User: What chemical problem does this site on the Gag protein of Dreissena polymorpha pose for a nanobody?

Model: The mostly helical surface mixes hydrophobic side chains with acidic ones, so a binder must cover greasy patches without stranding nearby charges. All structures and binding outcomes discussed here are computed, not measured.

User: These are the sequences, each numbered sequentially rather than by an antibody scheme.

Target: MDREVELGYLEVIDKLERRFGYRELPETARVTFSSARQGEEESVDNWAYRVLTLAGKAFRDLPEEYIMQESILRFCMGAKEIEAGEQVINQRPVSIEQAIEKLKWAIHTHWLMYGRPKVSAKGGM

Starting nanobody: QVQLAESGGGLVQPGGSLRLSCSASGGLFFLYSMGWYRQAPGKQRELVASIGRVVRSRTNYADSVKGRFTISRDNVEKRVYLEMNNLKPEDTAVYYCNAKNSSGNYWGQGTQVTVSS

The predicted pose of the binder on its target:
Amino acid sequence: MDREVELGYLEVIDKLERRFGYRELPETARVTFSSARQGEEESVDNWAYRVLTLAGKAFRDLPEEYIMQESILRFCMGAKEIEAGEQVINQRPVSIEQAIEKLKWAIHTHWLMYGRPKVSAKGGM
Amino acid sequence: QVQLAESGGGLVQPGGSLRLSCSASGGLFFLYSMGWYRQAPGKQRELVASIGRVVRSRTNYADSVKGRFTISRDNVEKRVYLEMNNLKPEDTAVYYCNAKNSSGNYWGQGTQVTVSS
């Protein structure tokens, strides 16, 4: 492990808020949100959770409907499977639940068409 | 389909405190609005407190419990809590955990709270 303690961004911010009364500046929260991408080992569900949490911090003063629409967009645009995310955005999902379902389906159908990405194998093929 | 299990009920004297806990399993917990309802003998089930889903976790309380009860949620552990302070005999009821999303309402089996001398 090349890190001292592996803490997620949200865990760090939460600790700072509780321990020191820290409030993240809106500009910093919005940059974090707009640059977020699904991690290589991050499930679709965990990615959705993280997007929603970041959007809530980035847009805390705005209506929930705005936060949800921004979350849908970021969820699709930041998907690890780029082509799947593009497909889902083009279908104009009306809820984050629908976006999650559509993304999982798009990934599934891609694997059916082109095969699942392989973990690197010994043997040098 | 989320499944809910309550705990923490019991018998307590007036002025006492209890903490109810609700464990959730199945489904995507962070997409549910969560709440506590109660039903006293001979009365209809009523909302006690609610807390919104992760994007905007607004709390709402029945007037009769404001300032005495606090709802909170832990999205990592998939739990909802109801901290009940300064309990009164009229708080005696079966308390139910509730989860709500676009597909419906889901309920636990309930836990009895009795406030009596």
């Amino acid at each position: 492990m090349d890190r001292e303690v592996e803490l997620g961004y949200l865990e760090v911010i939460d600790k700072l808020e509780r321990r020191f009364g820290y409030r993240e500046l809106p500009e910093t929260a919005r940059v974090t949100f707009s640059s977020a991408r699904q991690g290589e080992e991050e499930s679709v569900d965990n990615w959705a959770y993280r997007v929603l949490t970041l959007a809530g911090k980035a847009f805390r003063d705005l209506p929930e409907e705005y936060i949800m629409q921004e979350s849908i967009l970021r969820f699709c645009m930041g998907a690890k499977e780029i082509e799947a995310g593009e497909q889902v955005i083009n279908q104009r999902p009306v809820s984050i639940e629908q976006a999650i379902e559509k993304l999982k389906w798009a990934i599934h159908t891609h694997w059916l068409m082109y095969g699942r990405p392989k973990v690197s194998a010994k043997g040098g093929m | 389909q989320v499944q809910l299990a309550e705990s923490g009920g019991g018998l307590v004297q007036p002025g006492g405190s209890l903490r109810l806990s609700c464990s959730a399993s199945g489904g995507l917990f962070f997409l549910y609005s969560m709440g506590w309802y109660r039903q006293a003998p001979g009365k209809q089930r009523e909302l006690v407190a609610s807390i919104g889903r992760v994007v905007r976790s607004r709390t709402n309380y029945a007037d009769s419990v404001k300032g005495r009860f606090t709802i909170s949620r832990d999205n990592v552990e998939k739990r909802v809590y109801l901290e009940m302070n300064n309990l009164k005999p009229e708080d005696t009821a079966v308390y139910y955990c509730n989860a709500k999303n676009s597909s419906g309402n889901y309920w636990g089996q309930g836990t009895q709270v009795t406030v009596s001398s």

The reference is the best binder so far. Is F30L, in its CDR1, a predicted upgrade?

Model: No, it's a large predicted downgrade. The binder's Phe30 rests against target Ala48, Tyr49 and Leu52, while the mutant has no reliable placement. Leucine is hydrophobic too, but may lack the broad face this patch favors.

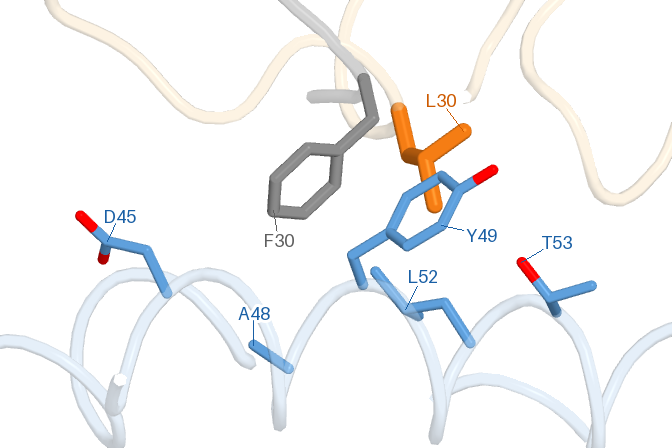
F30L near target Ala48, Tyr49 and Leu52, with the old side chain gray, the new one orange and target residues blue. Dashes in these pictures mark polar contacts in a single prediction; the text follows the consensus of the predictions, so the two can differ.

User: What do L28F in CDR1 and R56L in CDR2 do to predicted affinity?

Model: They reduce it sharply. The binder's Leu28 contacts target Asp45 and Ile100, and its Arg56 hydrogen-bonds to the target's Leu62 backbone. Leucine's side chain cannot make that bond, but the mutant's pose is uncertain and neither mutation is isolated.

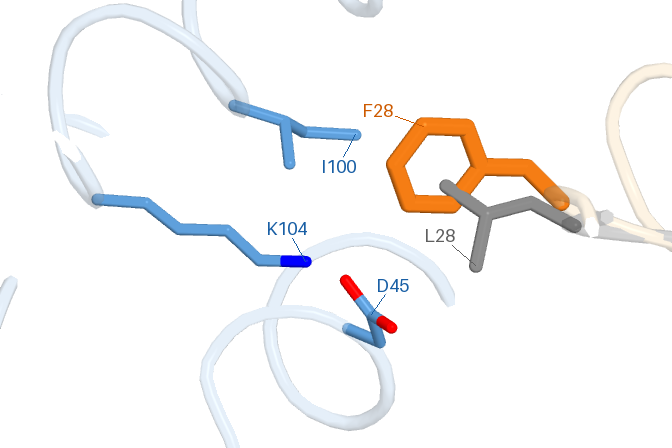
L28F beside target Asp45, Ile100 and Lys104.

User: Tell me whether F30N with R56I leaves modelled binding better or worse.

Model: Much worse, with no dependable pose. The binder trades the ring against target Tyr49 for a small amide and loses the side chain bonding to target Leu62. Either could be responsible.

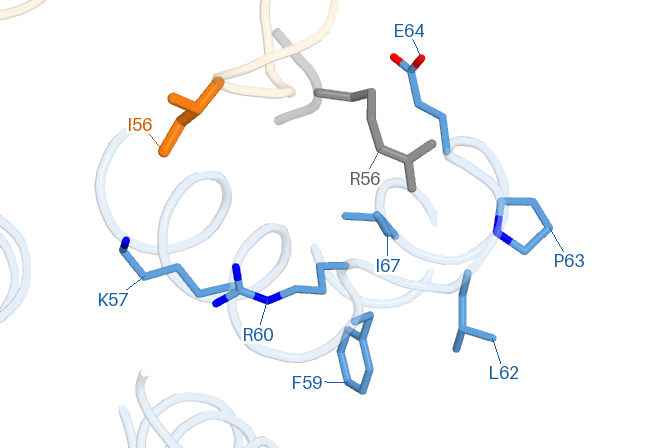
R56I, overlaid on the reference pose, near target Arg60, Leu62 and Glu64.

User: Does F30M with V55N reduce predicted binding?

Model: Yes, greatly, and the complex becomes uncertain. The binder's Val55, in CDR2, sits against target Leu52, Ile67 and Met68, probably poor company for polar asparagine. Methionine also removes the ring at binder position 30.

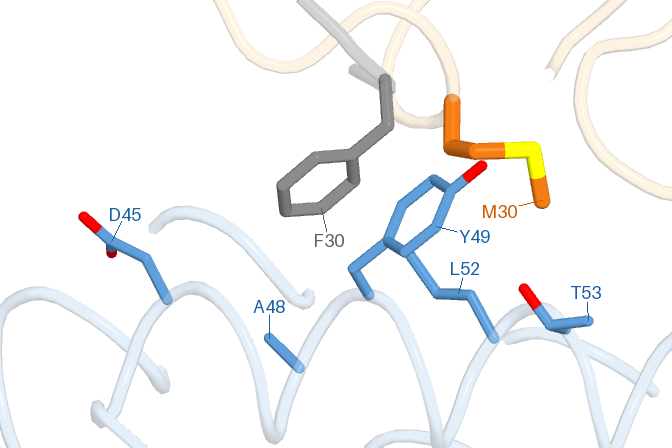
F30M beside target Ala48, Tyr49 and Leu52.

User: Does V55H with R56W enhance predicted binding?

Model: No, it's about unaltered, so the reference stays. The pose shifts: binder His55 hydrogen-bonds to target Asp14 and touches Thr53, while binder Trp56 takes over target Leu52, Ile67 and Met68 and bonds to the Leu52 backbone. The binder's Arg58 now bonds to the target's Arg60 and Leu62 backbone, but its Arg53 loses a salt bridge to target Glu64. Gains and losses seem to cancel.

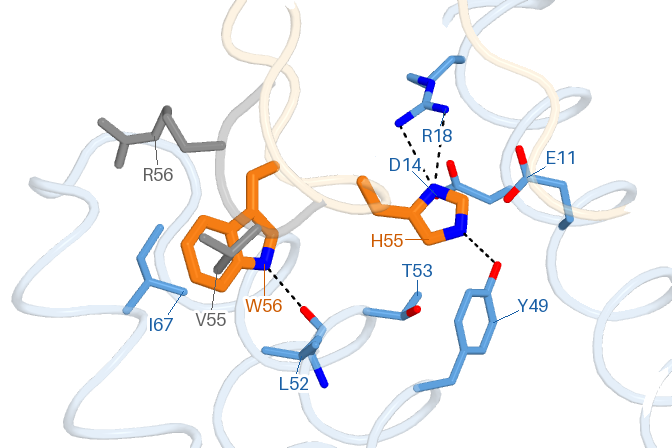
V55H and R56W near target Asp14, Leu52, Thr53 and Ile67.

User: Does F30M with V54I strengthen or weaken the modelled complex?

Model: It weakens it greatly, leaving no trustworthy pose. The binder's Phe30 and its CDR2 residue Val54 both contact target Tyr49 and Leu52, so two sides of one patch change together. Every mutant lacking the ring at 30 has fared badly so far, though isoleucine could contribute.

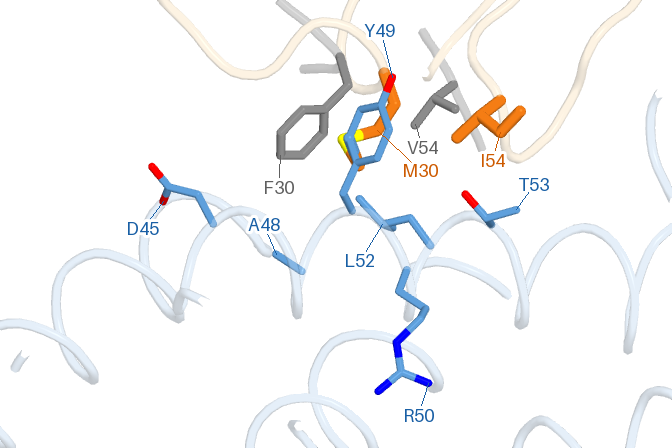
F30M and V54I around target Tyr49 and Leu52.

User: Is L28F with V55I a predicted upgrade over the reference?

Model: Yes, it's a predicted upgrade and becomes the reference. Binder Phe28 keeps target Asp45 and Ile100 and reaches Glu97. Binder Ile55 keeps target Leu52, Ile67 and Met68 and adds Glu64, while binder Val54 gains target Thr53. Larger hydrophobic groups plausibly fill the interface better, although the credit cannot be divided. This also casts suspicion on R56L in the earlier pairing.

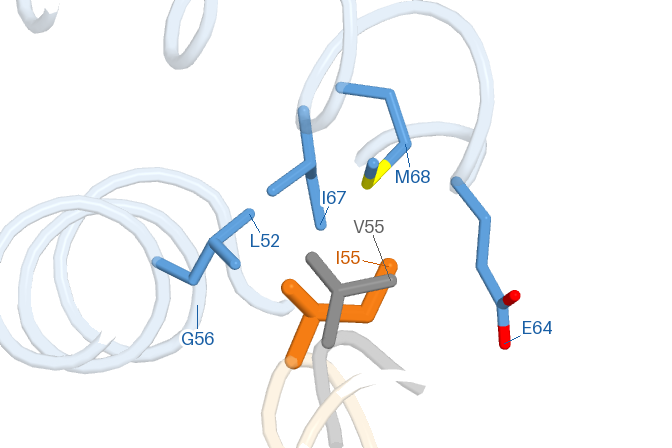
V55I among target Leu52, Glu64, Ile67 and Met68.

User: What do R56Y and the CDR3 mutation S102T do to predicted affinity?

Model: They lower it steeply, and the binder finds no convincing position. In this reference, Arg56 bonds to the target's Arg60 and Leu62 backbone and lies against Glu64, whereas binder Ser102 has no stable contact. Losing arginine's hydrogen-bond donors is the likelier cause.

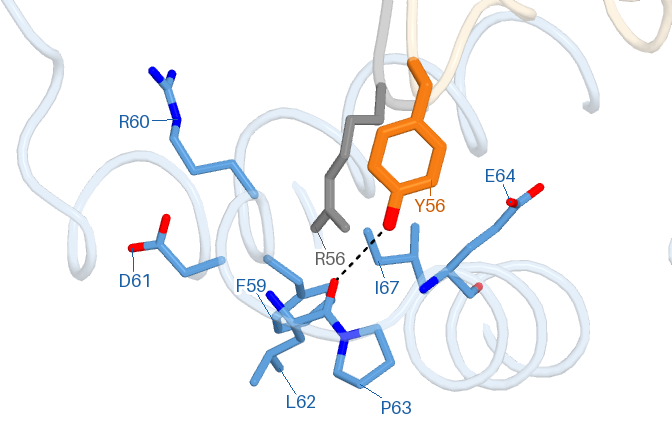
R56Y beside target Arg60, Leu62 and Glu64.

User: Does F30W leave modelled binding better or worse?

Model: Better, so it joins the reference. Binder Phe30 touches target Ala48, Tyr49 and Leu52, yet Trp30 keeps only Tyr49 in this model. The contacts don't explain the gain, though a broader aromatic face may suit that tyrosine.

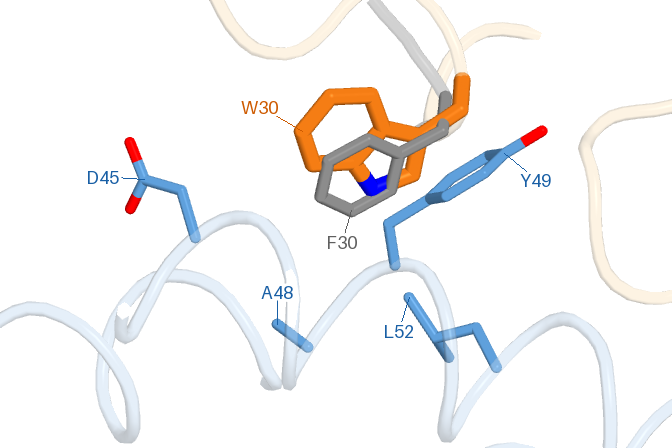
F30W beside target Ala48, Tyr49 and Leu52.

User: Does R53D with R56K, both in CDR2, reduce predicted binding?

Model: Yes, by a lot. The binder's Arg53 forms a salt bridge with target Glu64 and touches Met68; aspartate instead puts a negative charge near Glu64, where repulsion is likely. Binder Lys56 keeps the backbone bond to target Leu62 but not to Arg60, and binder Ile55 loses target Glu64.

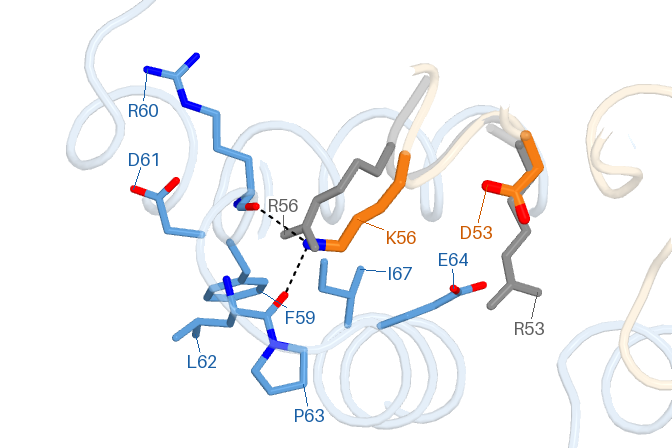
R53D and R56K near target Arg60, Leu62 and Glu64.

User: Does F28G enhance predicted binding?

Model: No, it reduces it severely, and no pose is reliable. Glycine removes the binder's ring from target Asp45 and Ile100 and may also loosen CDR1.

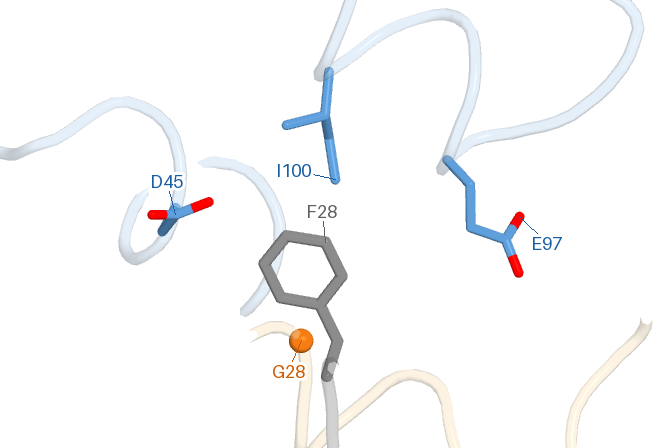
F28G near target Asp45, Glu97 and Ile100.

User: Does R53W with V54I strengthen or weaken the modelled complex?

Model: It weakens it greatly. Binder Trp53 touches target Leu52, Glu64 and Met68, but offers Glu64 a hydrogen bond in place of the salt bridge. Binder Ile54 loses target Thr53, Ile55 loses target Glu64 and Met68, and the binder's framework Asn75 leaves target Tyr49. Extra bulk may unseat neighbors, on top of the lost charge.

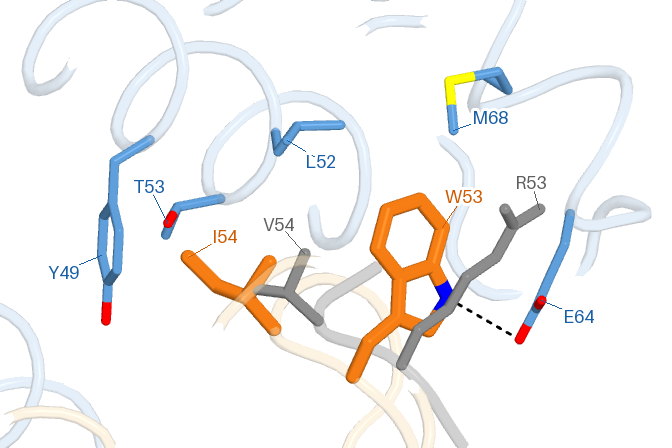
R53W and V54I near target Tyr49, Leu52, Glu64 and Met68.

User: Is V54A with R56Q a predicted upgrade?

Model: No, it's a large predicted downgrade, with the placement unresolved. Alanine offers less surface to target Tyr49, Leu52 and Thr53, and shorter, neutral glutamine may not reach the target's Arg60 and Leu62 backbone. Their effects cannot be separated.

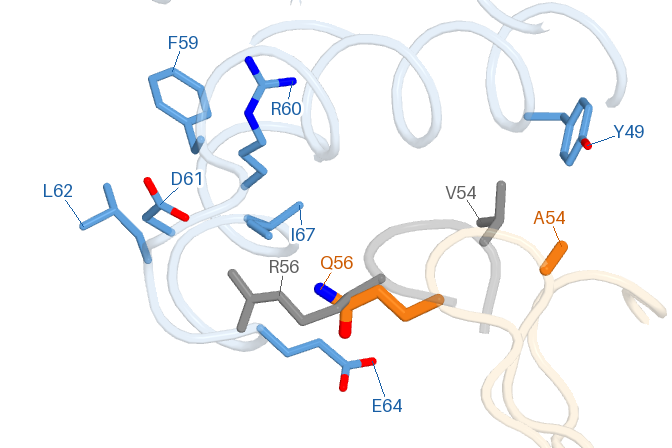
V54A and R56Q near target Tyr49, Arg60 and Leu62.

User: What does S33T in CDR1 do to predicted affinity?

Model: It leaves it about the same, and the reference stands. Neither side chain makes lasting contact with the target, so the added methyl probably has little to act on.

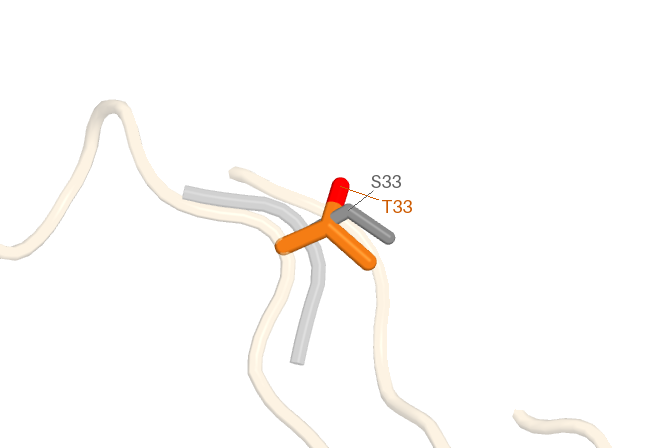
S33T, with no target residue close enough to draw.

User: Tell me whether L31G with R53Q leaves modelled binding better or worse.

Model: Worse. Binder Leu31, in CDR1, lies against target Ile96 and Glu97, while glycine only grazes Glu97. Binder Gln53 gives up the bridge to target Glu64 and just brushes Met68. Binder Phe28 gains target Ala48 and Leu52, apparently too little compensation, and binder Val54 loses target Thr53.

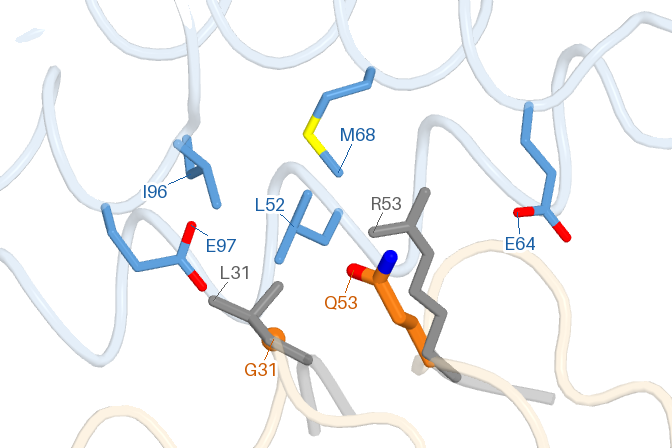
L31G and R53Q near target Glu64, Met68, Ile96 and Glu97.

User: Does S57P in CDR2 with N101K in CDR3 reduce predicted binding?

Model: No, it increases it, and both are kept. Binder Asn101 hardly reaches target Glu97, but the longer, positive lysine forms a salt bridge with it. Binder position 57 has no persistent contact before or after. The bridge is the natural explanation, though proline might help by stiffening the loop.

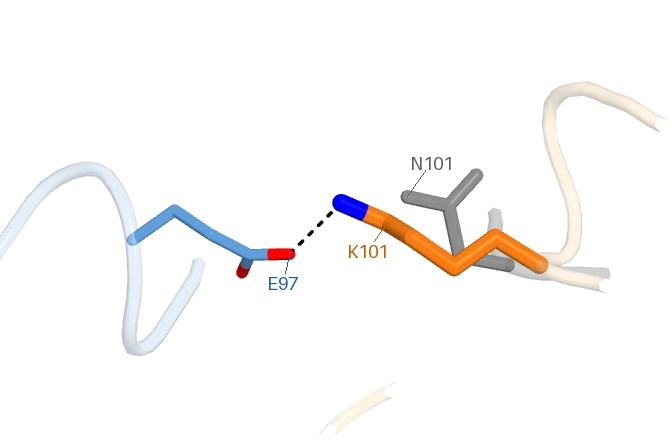
N101K beside target Glu97.

User: Which design is best overall, and what does this target want?

Model: The best carries L28F, F30W, V55I, S57P and N101K, and is predicted to bind far better than the start, with a confidently modelled interface.

Final nanobody: QVQLAESGGGLVQPGGSLRLSCSASGGFFWLYSMGWYRQAPGKQRELVASIGRVIRPRTNYADSVKGRFTISRDNVEKRVYLEMNNLKPEDTAVYYCNAKKSSGNYWGQGTQVTVSS

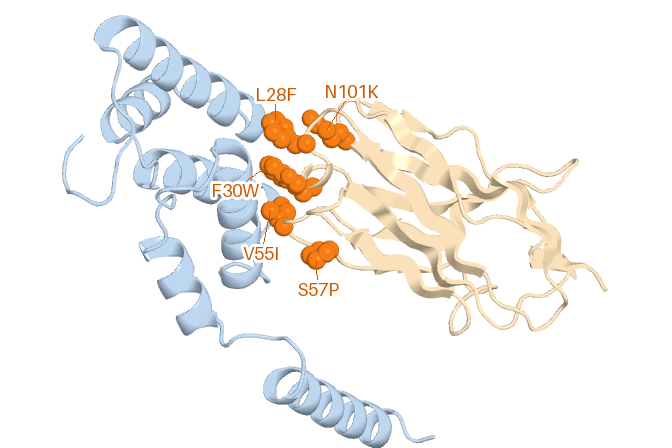
The final complex, with the target pale blue, the binder pale orange and side chains differing from the start as orange spheres.

The predictions favor a hydrophobic center flanked by positive charges. Binder position 30 prefers an aromatic ring, with tryptophan the best tried; in the final model it covers target Ala48, Tyr49 and Leu52. Binder Phe28 and Leu31 cover the target around Ile96 and Ile100, while Val54 and Ile55 fit the stretch from target Tyr49 to Met68.

Around that center, the favored binder has Arg53 pairing with target Glu64, Lys101 pairing with target Glu97, and Arg56 bonding to the target's loop backbone.

The predictions argue against smaller, nonaromatic residues at binder position 30 and glycine at 28. Evidence from paired mutations also discourages an acid at 53, glycine at 31, resizing Val54, and replacing Arg53 or Arg56, although Trp56 with His55 breaks even in a shifted pose.